# Reshaping a nanobody against a Bacillota serine hydrolase

The nanobody covers a patch of a Bacillota serine hydrolase where helices meet surface loops. The helices offer aromatic and aliphatic side chains, while the loops carry several charged and polar groups.

Target sequence: MIIDRIKDRTGNYTGKLGIYYIDLNTDMGCFVGNQDVFPASGMVMLMTLIEAFRQIYDGKLSKNSIYKLKKSQVSTGEITYGAIDSLHDGISLTVEDLYRLSISVSDNSAFNILLTKLGITSVNATFAQMGYKNMRINRHLFDEKKIRQGIDNYISVEEVGTIFQRLYKGQIISADSSADMLECLTHHQRTNVIPYNFSEDMKIAHISGYDEGLILDAGIVCCENPFVISMAAHDGDTRKAEGLMRDVTLICYQNSMRL

Starting nanobody: QVQLVESGGGLVQAGGSLRLSCAASGFTYIIINWAWFRRAPGKEREFVAAIEPIGSNTYYADSVKGRFTISRDHAKNTVSLQMNSLRPEDTAVYYCAASNSFSSNADSPDKYKYWGQGTRVTVSA

Predicted structure:
């Protein structure tokens, strides 16, 4: 049983762990771990990607709409990920540039600009309407007041896994929107977990998150028998978590490929 | 049950154009690996064109590159082949092929699980 193989590999990890696997040929899935809901970190950018596509589909937002960069208006927190903080003030960025940068390079400023345009209430309403009760945006990144109050953004490992399954089926917003979102997710550039043990020829649509003691990665491995893998680890040794998540990805690959 | 049905074949003079279409039924996914193959009389099937299931990357046999364009419509589960500047050597039965799994060898017929019955294209001199 795949569950037993995953449990054997993960049994010595002392932190919080959630792993959700779906075989996309059979639609059979399993969850392994002790926790489903985690701080979202950069994985929250999946939520703004989807809401951007919903508002574009509904005609409430144009992907070509321009934001002129005002660096004084974006977060001044840690400038560790992304490209926008290095650009000159006043550069014109489209909505498409913003969601592509948020996904491809985990651009924190692109996410915050996009979230302001979309509205937190609208994002959460969309996810509630889709039947997701655990994924939630509660603040912008680097909102120091809300961070001190213990307010955070959350994902569910299982819910993210089903989102990737529905993307694969063309069921998020529309078939065309689902295909375009998957294409965008194939350009996510962090390769240290799900892509790590595959050749560059393996097409992988995924999104990850990283923070102190927290690592998340979720997506579709587009091999001959494709599968969803959604993983999060928290409150343990991050290097051990990376290793086990890479190994779990290979276990899932072997199961889907019947090796 | 997945079924593929081609249409748009016929007789055309050299230098002319035709558009082939293939409609799929029975797929529950939009991620479909599409290809066109053709078989001239007395010959083996040969690869014509393919489009990647995710993204817009396309692949063409050298003999058709620049003249043929593959495209798809996710919402309709259709793939099309626009054939321009047709030559007598393009005369063949054209087959639509599909798979719901990914493959690194898009030009290999053994990577496609589903096949249409074919549509005949005849290009007169």

Numbering runs sequentially along each chain rather than by an antibody scheme. At the start, the binder's CDR1 and CDR2 loops lie against the mostly helical stretch from target Tyr168 to Thr186, and CDR3 reaches target Cys222 and Glu224. All structures and binding changes here are computed, not measured.

## Step 1: F102W

Binder Phe102, in CDR3, rests against target Cys222. Of the starting design and the F102W variant, the better predicted binder is the variant. Trp102 keeps that contact and adds target Thr186 and Lys203, while binder Ile54 gains target Ala179. The larger indole ring probably spans more of the surface between helix and loop. The variant becomes the running best.

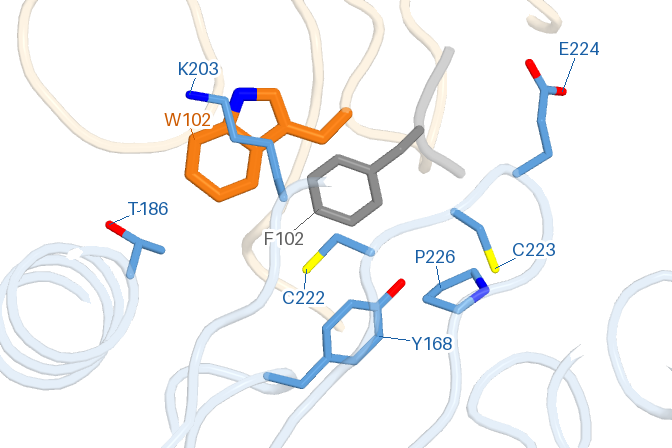
F102W, with the old side chain gray, the new one orange, and target residues including Thr186, Lys203 and Cys222 blue. The close-ups each come from a single predicted structure, whose polar contacts are dashed; the text counts only contacts that most of the models share.

## Step 2: I32M and S101R

Binder Ile32, in CDR1, makes no lasting target contact, and Ser101, in CDR3, lies against target Glu224. For this variant, predicted affinity falls sharply relative to the running best. No reliable bound arrangement emerges, so contacts cannot explain the loss. Both swaps are dropped.

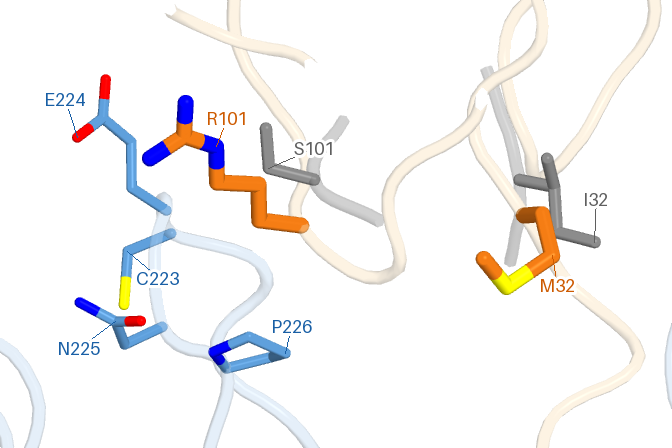
S101R and I32M, with target Cys223, Glu224 and Asn225.

## Step 3: Y29G, I32M and N100R

In the binder's CDR1, Tyr29 leans on target Tyr168 and Ile32 has no steady partner. In CDR3, Asn100 hydrogen-bonds to target Asn25. If the binder takes on all three swaps, its engagement with the target is predicted to be enhanced.

Gly29 only grazes target Tyr168 and Lys169, and Met32 stays out of contact. Arg100 keeps the bond to Asn25, adds hydrogen bonds to target Glu224 and Asn225, and forms a salt bridge with Glu224. Binder Ser99 and the Ser101 backbone also bond to Glu224, and binder Ile30 gains target Leu182. A long cationic side chain plausibly suits this acidic loop, although no swap is isolated. All three carry forward.

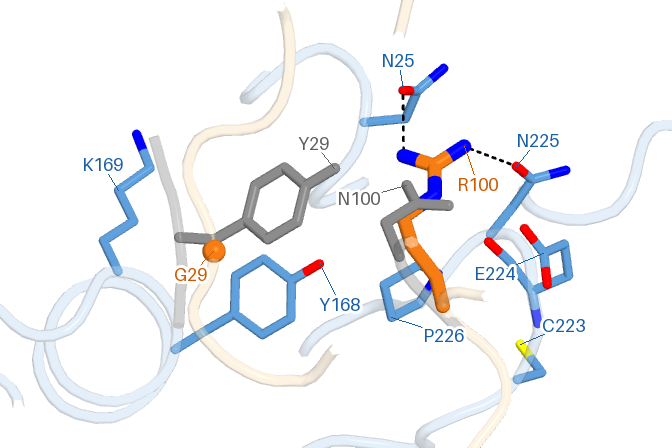
N100R and Y29G, with target Asn25, Tyr168, Glu224 and Asn225.

## Step 4: G29F and R100N

Binder Gly29 brushes target Tyr168 and Lys169, while Arg100 bonds to target Asn25, Glu224 and Asn225. The variant's modelled engagement fades greatly, and it cannot be placed on the target with confidence. Losing the salt bridge, adding a ring at position 29, or both could be responsible. Neither swap is kept.

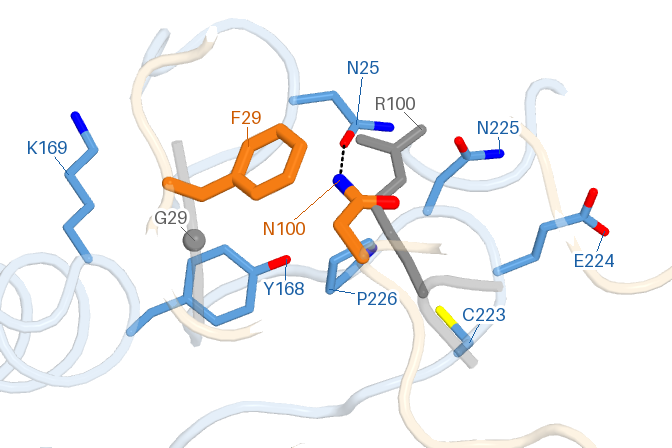
R100N and G29F, with target Asn25, Tyr168, Lys169 and Glu224.

## Step 5: W102D

Binder Trp102 covers target Thr186, Lys203 and Cys222, and shares a backbone hydrogen bond with Cys222. Introducing W102D lowers predicted affinity. Asp102 forms a salt bridge with Lys203 but gives up the other partners. Binder Ile54 also loses target Ala179, and binder Ser99 its bond to target Glu224. An ion pair apparently cannot replace the ring's broad packing, so Trp102 stays.

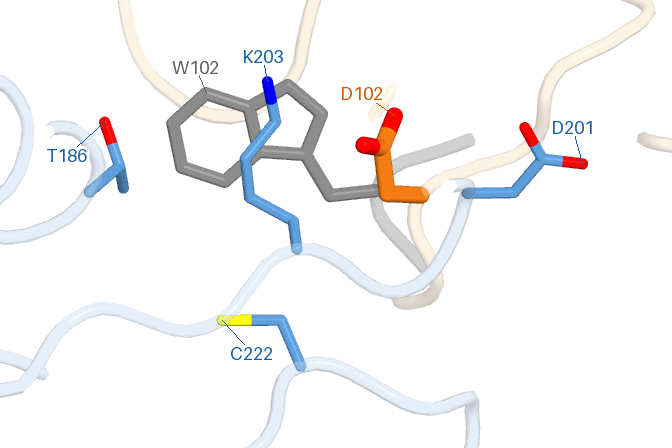
W102D, with target Thr186, Asp201, Lys203 and Cys222.

## Step 6: F27L, T28K and I31R

In the binder's CDR1, Phe27 and Ile31 both press on target Tyr168, Ile31 also meets target Leu182, and Thr28 skims target Lys169. Of the running best and this variant, the running best is by far the better predicted binder. The variant has no dependable pose. Placing a charge against the nonpolar partners of Ile31 may be costly, but the three effects cannot be separated, and all three swaps are discarded.

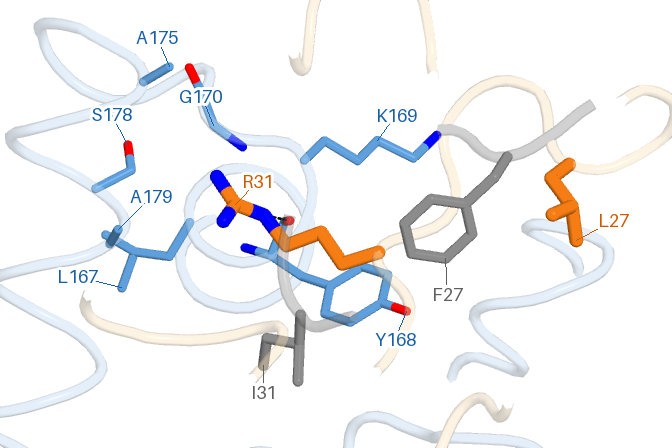
I31R and F27L, with target Tyr168, Lys169 and Ala179.

## Step 7: F27Q and S99Y

Binder Phe27 sits against target Tyr168, and binder Ser99 hydrogen-bonds to target Glu224. For this variant, computed affinity falls steeply. Gln27 holds no stable contact, Tyr99 scarcely meets Glu224, and binder Ile54 loses target Ala179. Lost aromatic packing and a bulky replacement for serine are both plausible causes. The running best stands.

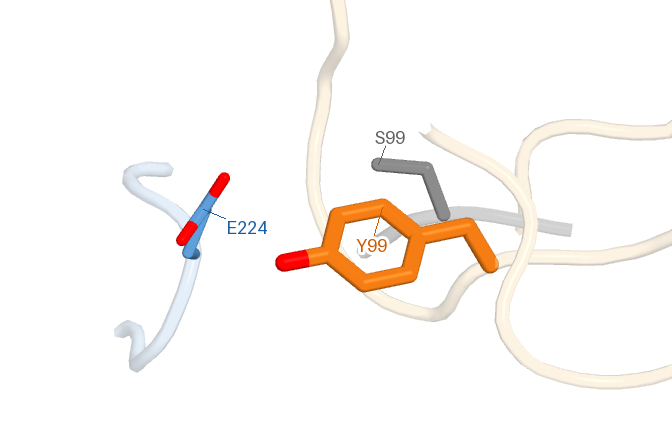
S99Y, with target Glu224.

## Step 8: I54Y, S101Y and K113Y

Binder Ile54, in CDR2, contacts target Ala179, Leu182 and Glu183. In CDR3, Ser101 touches target Cys223 and Glu224, and Lys113 lies along Glu224. If the binder takes on these tyrosines, its engagement is expected to be severely impaired.

Tyr54 trades Ala179 for target Thr186, Tyr101 shifts its packing from Glu224 to target Met202, and Tyr113 still meets Glu224. Binder Ile30 loses Leu182, and binder Ser99 and Trp102 lose their hydrogen bonds. The added bulk may nudge the loops out of register. None of the swaps is kept.

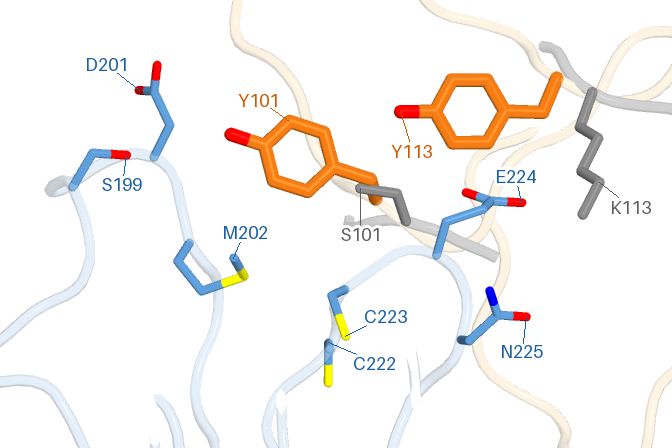
S101Y and K113Y, with target Met202, Cys223 and Glu224.

## Step 9: S99R

Binder Ser99 offers a hydrogen bond to target Glu224. The S99R variant's predicted engagement remains about steady. Arg99 makes only glancing contact with Glu224, without a salt bridge. The serine's bond therefore seems dispensable, which suggests that step 7 suffers from the loss of Phe27 or from tyrosine's particular shape. The running best retains Ser99.

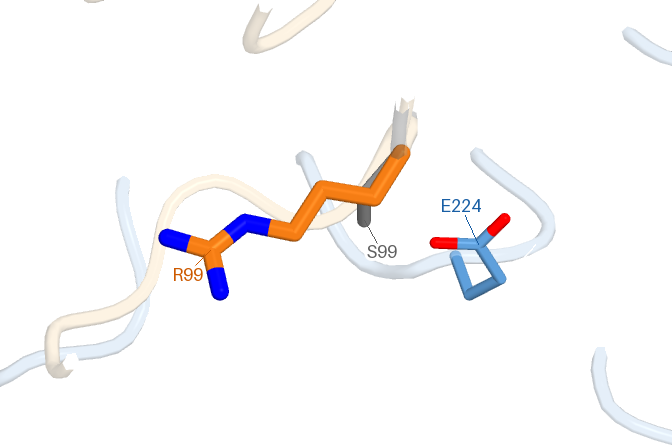
S99R, with target Glu224.

## Step 10: N33H and I54L

Binder Asn33, in CDR1, has no steady target partner, while Ile54 rests on target Ala179, Leu182 and Glu183. Introducing both swaps raises predicted affinity.

The contacts do not explain the gain. His33 finds no partner, Leu54 keeps the same ones, binder Ser101 stops packing against target Glu224, and binder Trp102 loses its backbone bond to target Cys222. Leucine may fit the helix better, or histidine may support the loop from within. Both swaps join the running best.

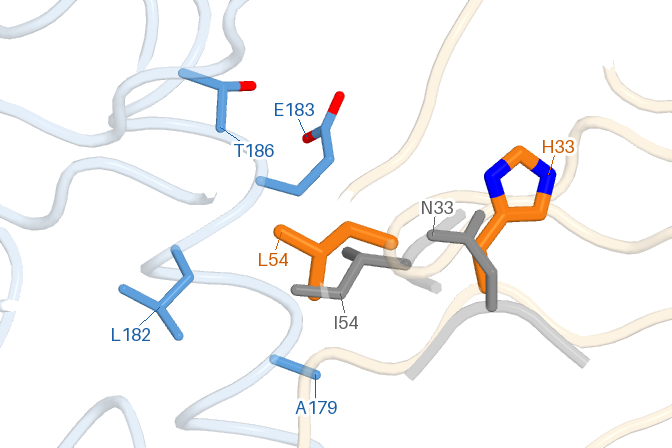
I54L and N33H, with target Ala179, Leu182, Glu183 and Thr186.

## Step 11: S104R

Binder Ser104, in CDR3, lightly touches target Asp201. Of the running best and the S104R variant, neither is clearly the better predicted binder. Arg104 settles against Asp201 and forms a salt bridge, but the cost of desolvating the charges and ordering a flexible side chain may cancel the benefit. Ser104 stays.

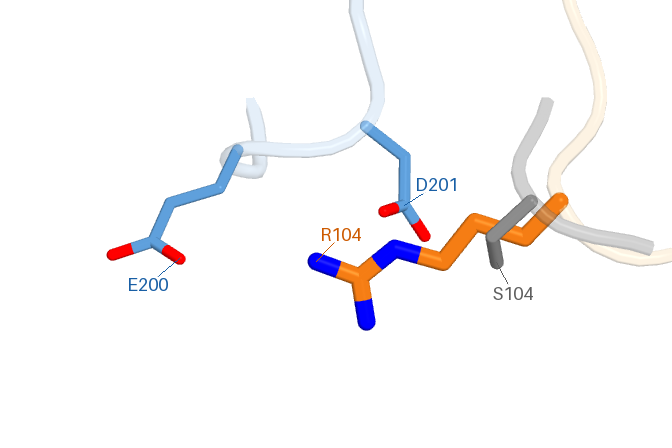
S104R, with target Glu200 and Asp201.

## Step 12: I30T, S101N and K113V

Binder Ile30 nestles among target Gly170, Ser178, Ala179 and Leu182, with its backbone bonded to that of target Tyr168. Binder Ser101 and Lys113 touch target Cys223 and Glu224, respectively. For this variant, predicted affinity falls far below the running best, and no trustworthy complex emerges. A smaller, polar threonine might fill the Ile30 site poorly, though either CDR3 swap could contribute. All three are dropped.

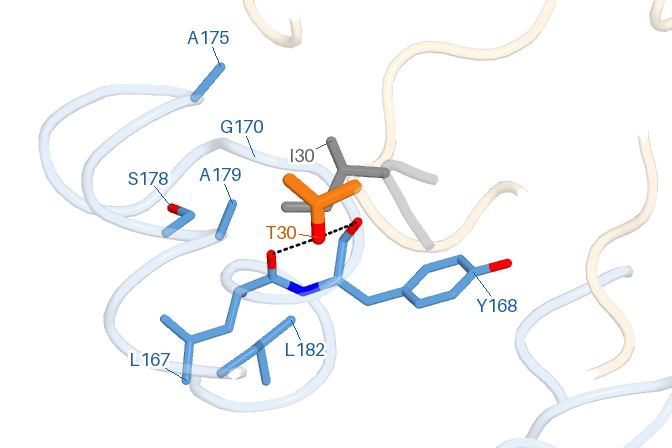
I30T, with target Tyr168, Gly170, Ser178, Ala179 and Leu182.

## Step 13: S101P and Y114F

In the binder's CDR3, Ser101 contacts target Cys223, and Tyr114 hydrogen-bonds to target Glu224. With both swaps, engagement is predicted to be impaired.

Pro101 lies against Glu224 instead, and Phe114, lacking the hydroxyl, has no steady contact. Binder Ser99 and the Arg100 backbone lose their bonds to Glu224. Binder Lys113 gains a salt bridge to it, and framework His74 reaches target Ala175, but these gains apparently do not offset the disturbed hydrogen bonding. The running best is unchanged.

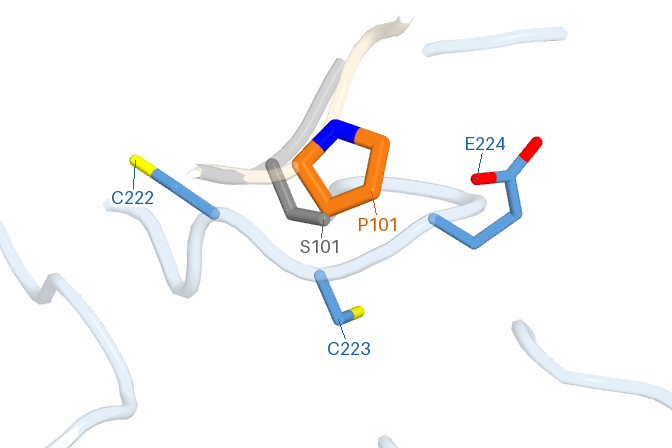
S101P, with target Cys222, Cys223 and Glu224.

## Step 14: G29F

Binder Gly29 makes only faint contact with target Tyr168 and Lys169. The G29F variant's modelled engagement fades greatly.

Phe29 touches those residues just as faintly, but its neighbour Ile30 loses both the backbone bond to Tyr168 and its packing against target Ser178 and Ala179. New contacts from binder Ile31, His74 and Trp102 do not compensate. Glycine probably permits a loop shape that seats Ile30, so this swap may also contribute to the loss in step 4. Gly29 stays.

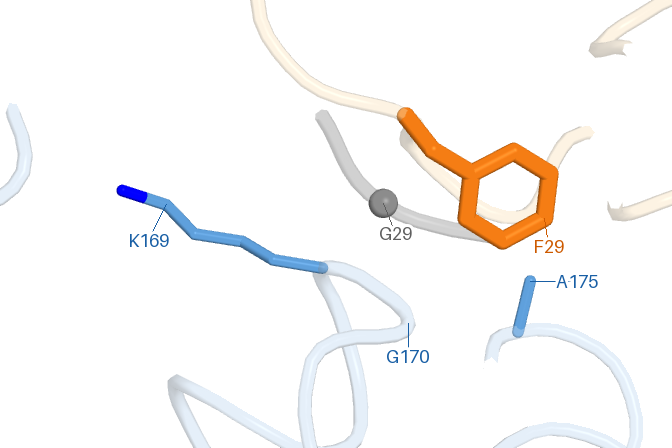
G29F, with the old binder laid onto the new pose beside target Lys169, Gly170 and Ala175.

## The design with Y29G, I32M, N33H, I54L, N100R and F102W

The best design overall comes from step 10. It is predicted to bind far better than the starting nanobody, and its interface is modelled with confidence.

Final sequence: QVQLVESGGGLVQAGGSLRLSCAASGFTGIIMHWAWFRRAPGKEREFVAAIEPLGSNTYYADSVKGRFTISRDHAKNTVSLQMNSLRPEDTAVYYCAASRSWSSNADSPDKYKYWGQGTRVTVSA

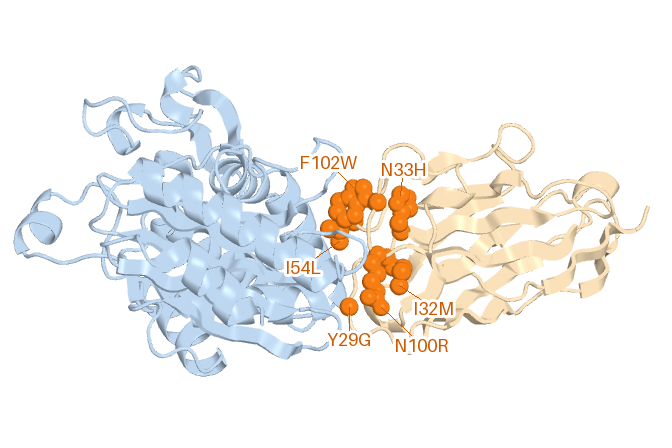
The whole final complex, with the target pale blue, the binder pale orange, and side chains that differ from the start as orange spheres.

## What this target wants from a binder

On the helical surface around target Tyr168, Ala179 and Leu182, the predictions favor nonpolar side chains: binder Phe27, Ile30, Ile31 and Leu54. Designs with polar or charged replacements at 27, 30 or 31 fare much worse, although each carries other swaps, and the gain with Leu54 cannot be separated from His33. At binder position 29, a single swap shows glycine strongly favored over phenylalanine.

On the loop surface, the predictions favor a broad aromatic at binder position 102, where tryptophan outperforms phenylalanine and aspartate. They also favor a polar cluster around target Glu224, with binder Arg100, Lys113 and Tyr114 alongside a small Ser101. Every combination that replaces Ser101 does worse, though none isolates it.

The changes to avoid, by these predictions, are a bulky ring at binder position 29, several large rings added together, and packing traded for charge. An arginine near an acidic residue is not enough by itself, since at binder positions 99 and 104 it leaves predicted binding about the same.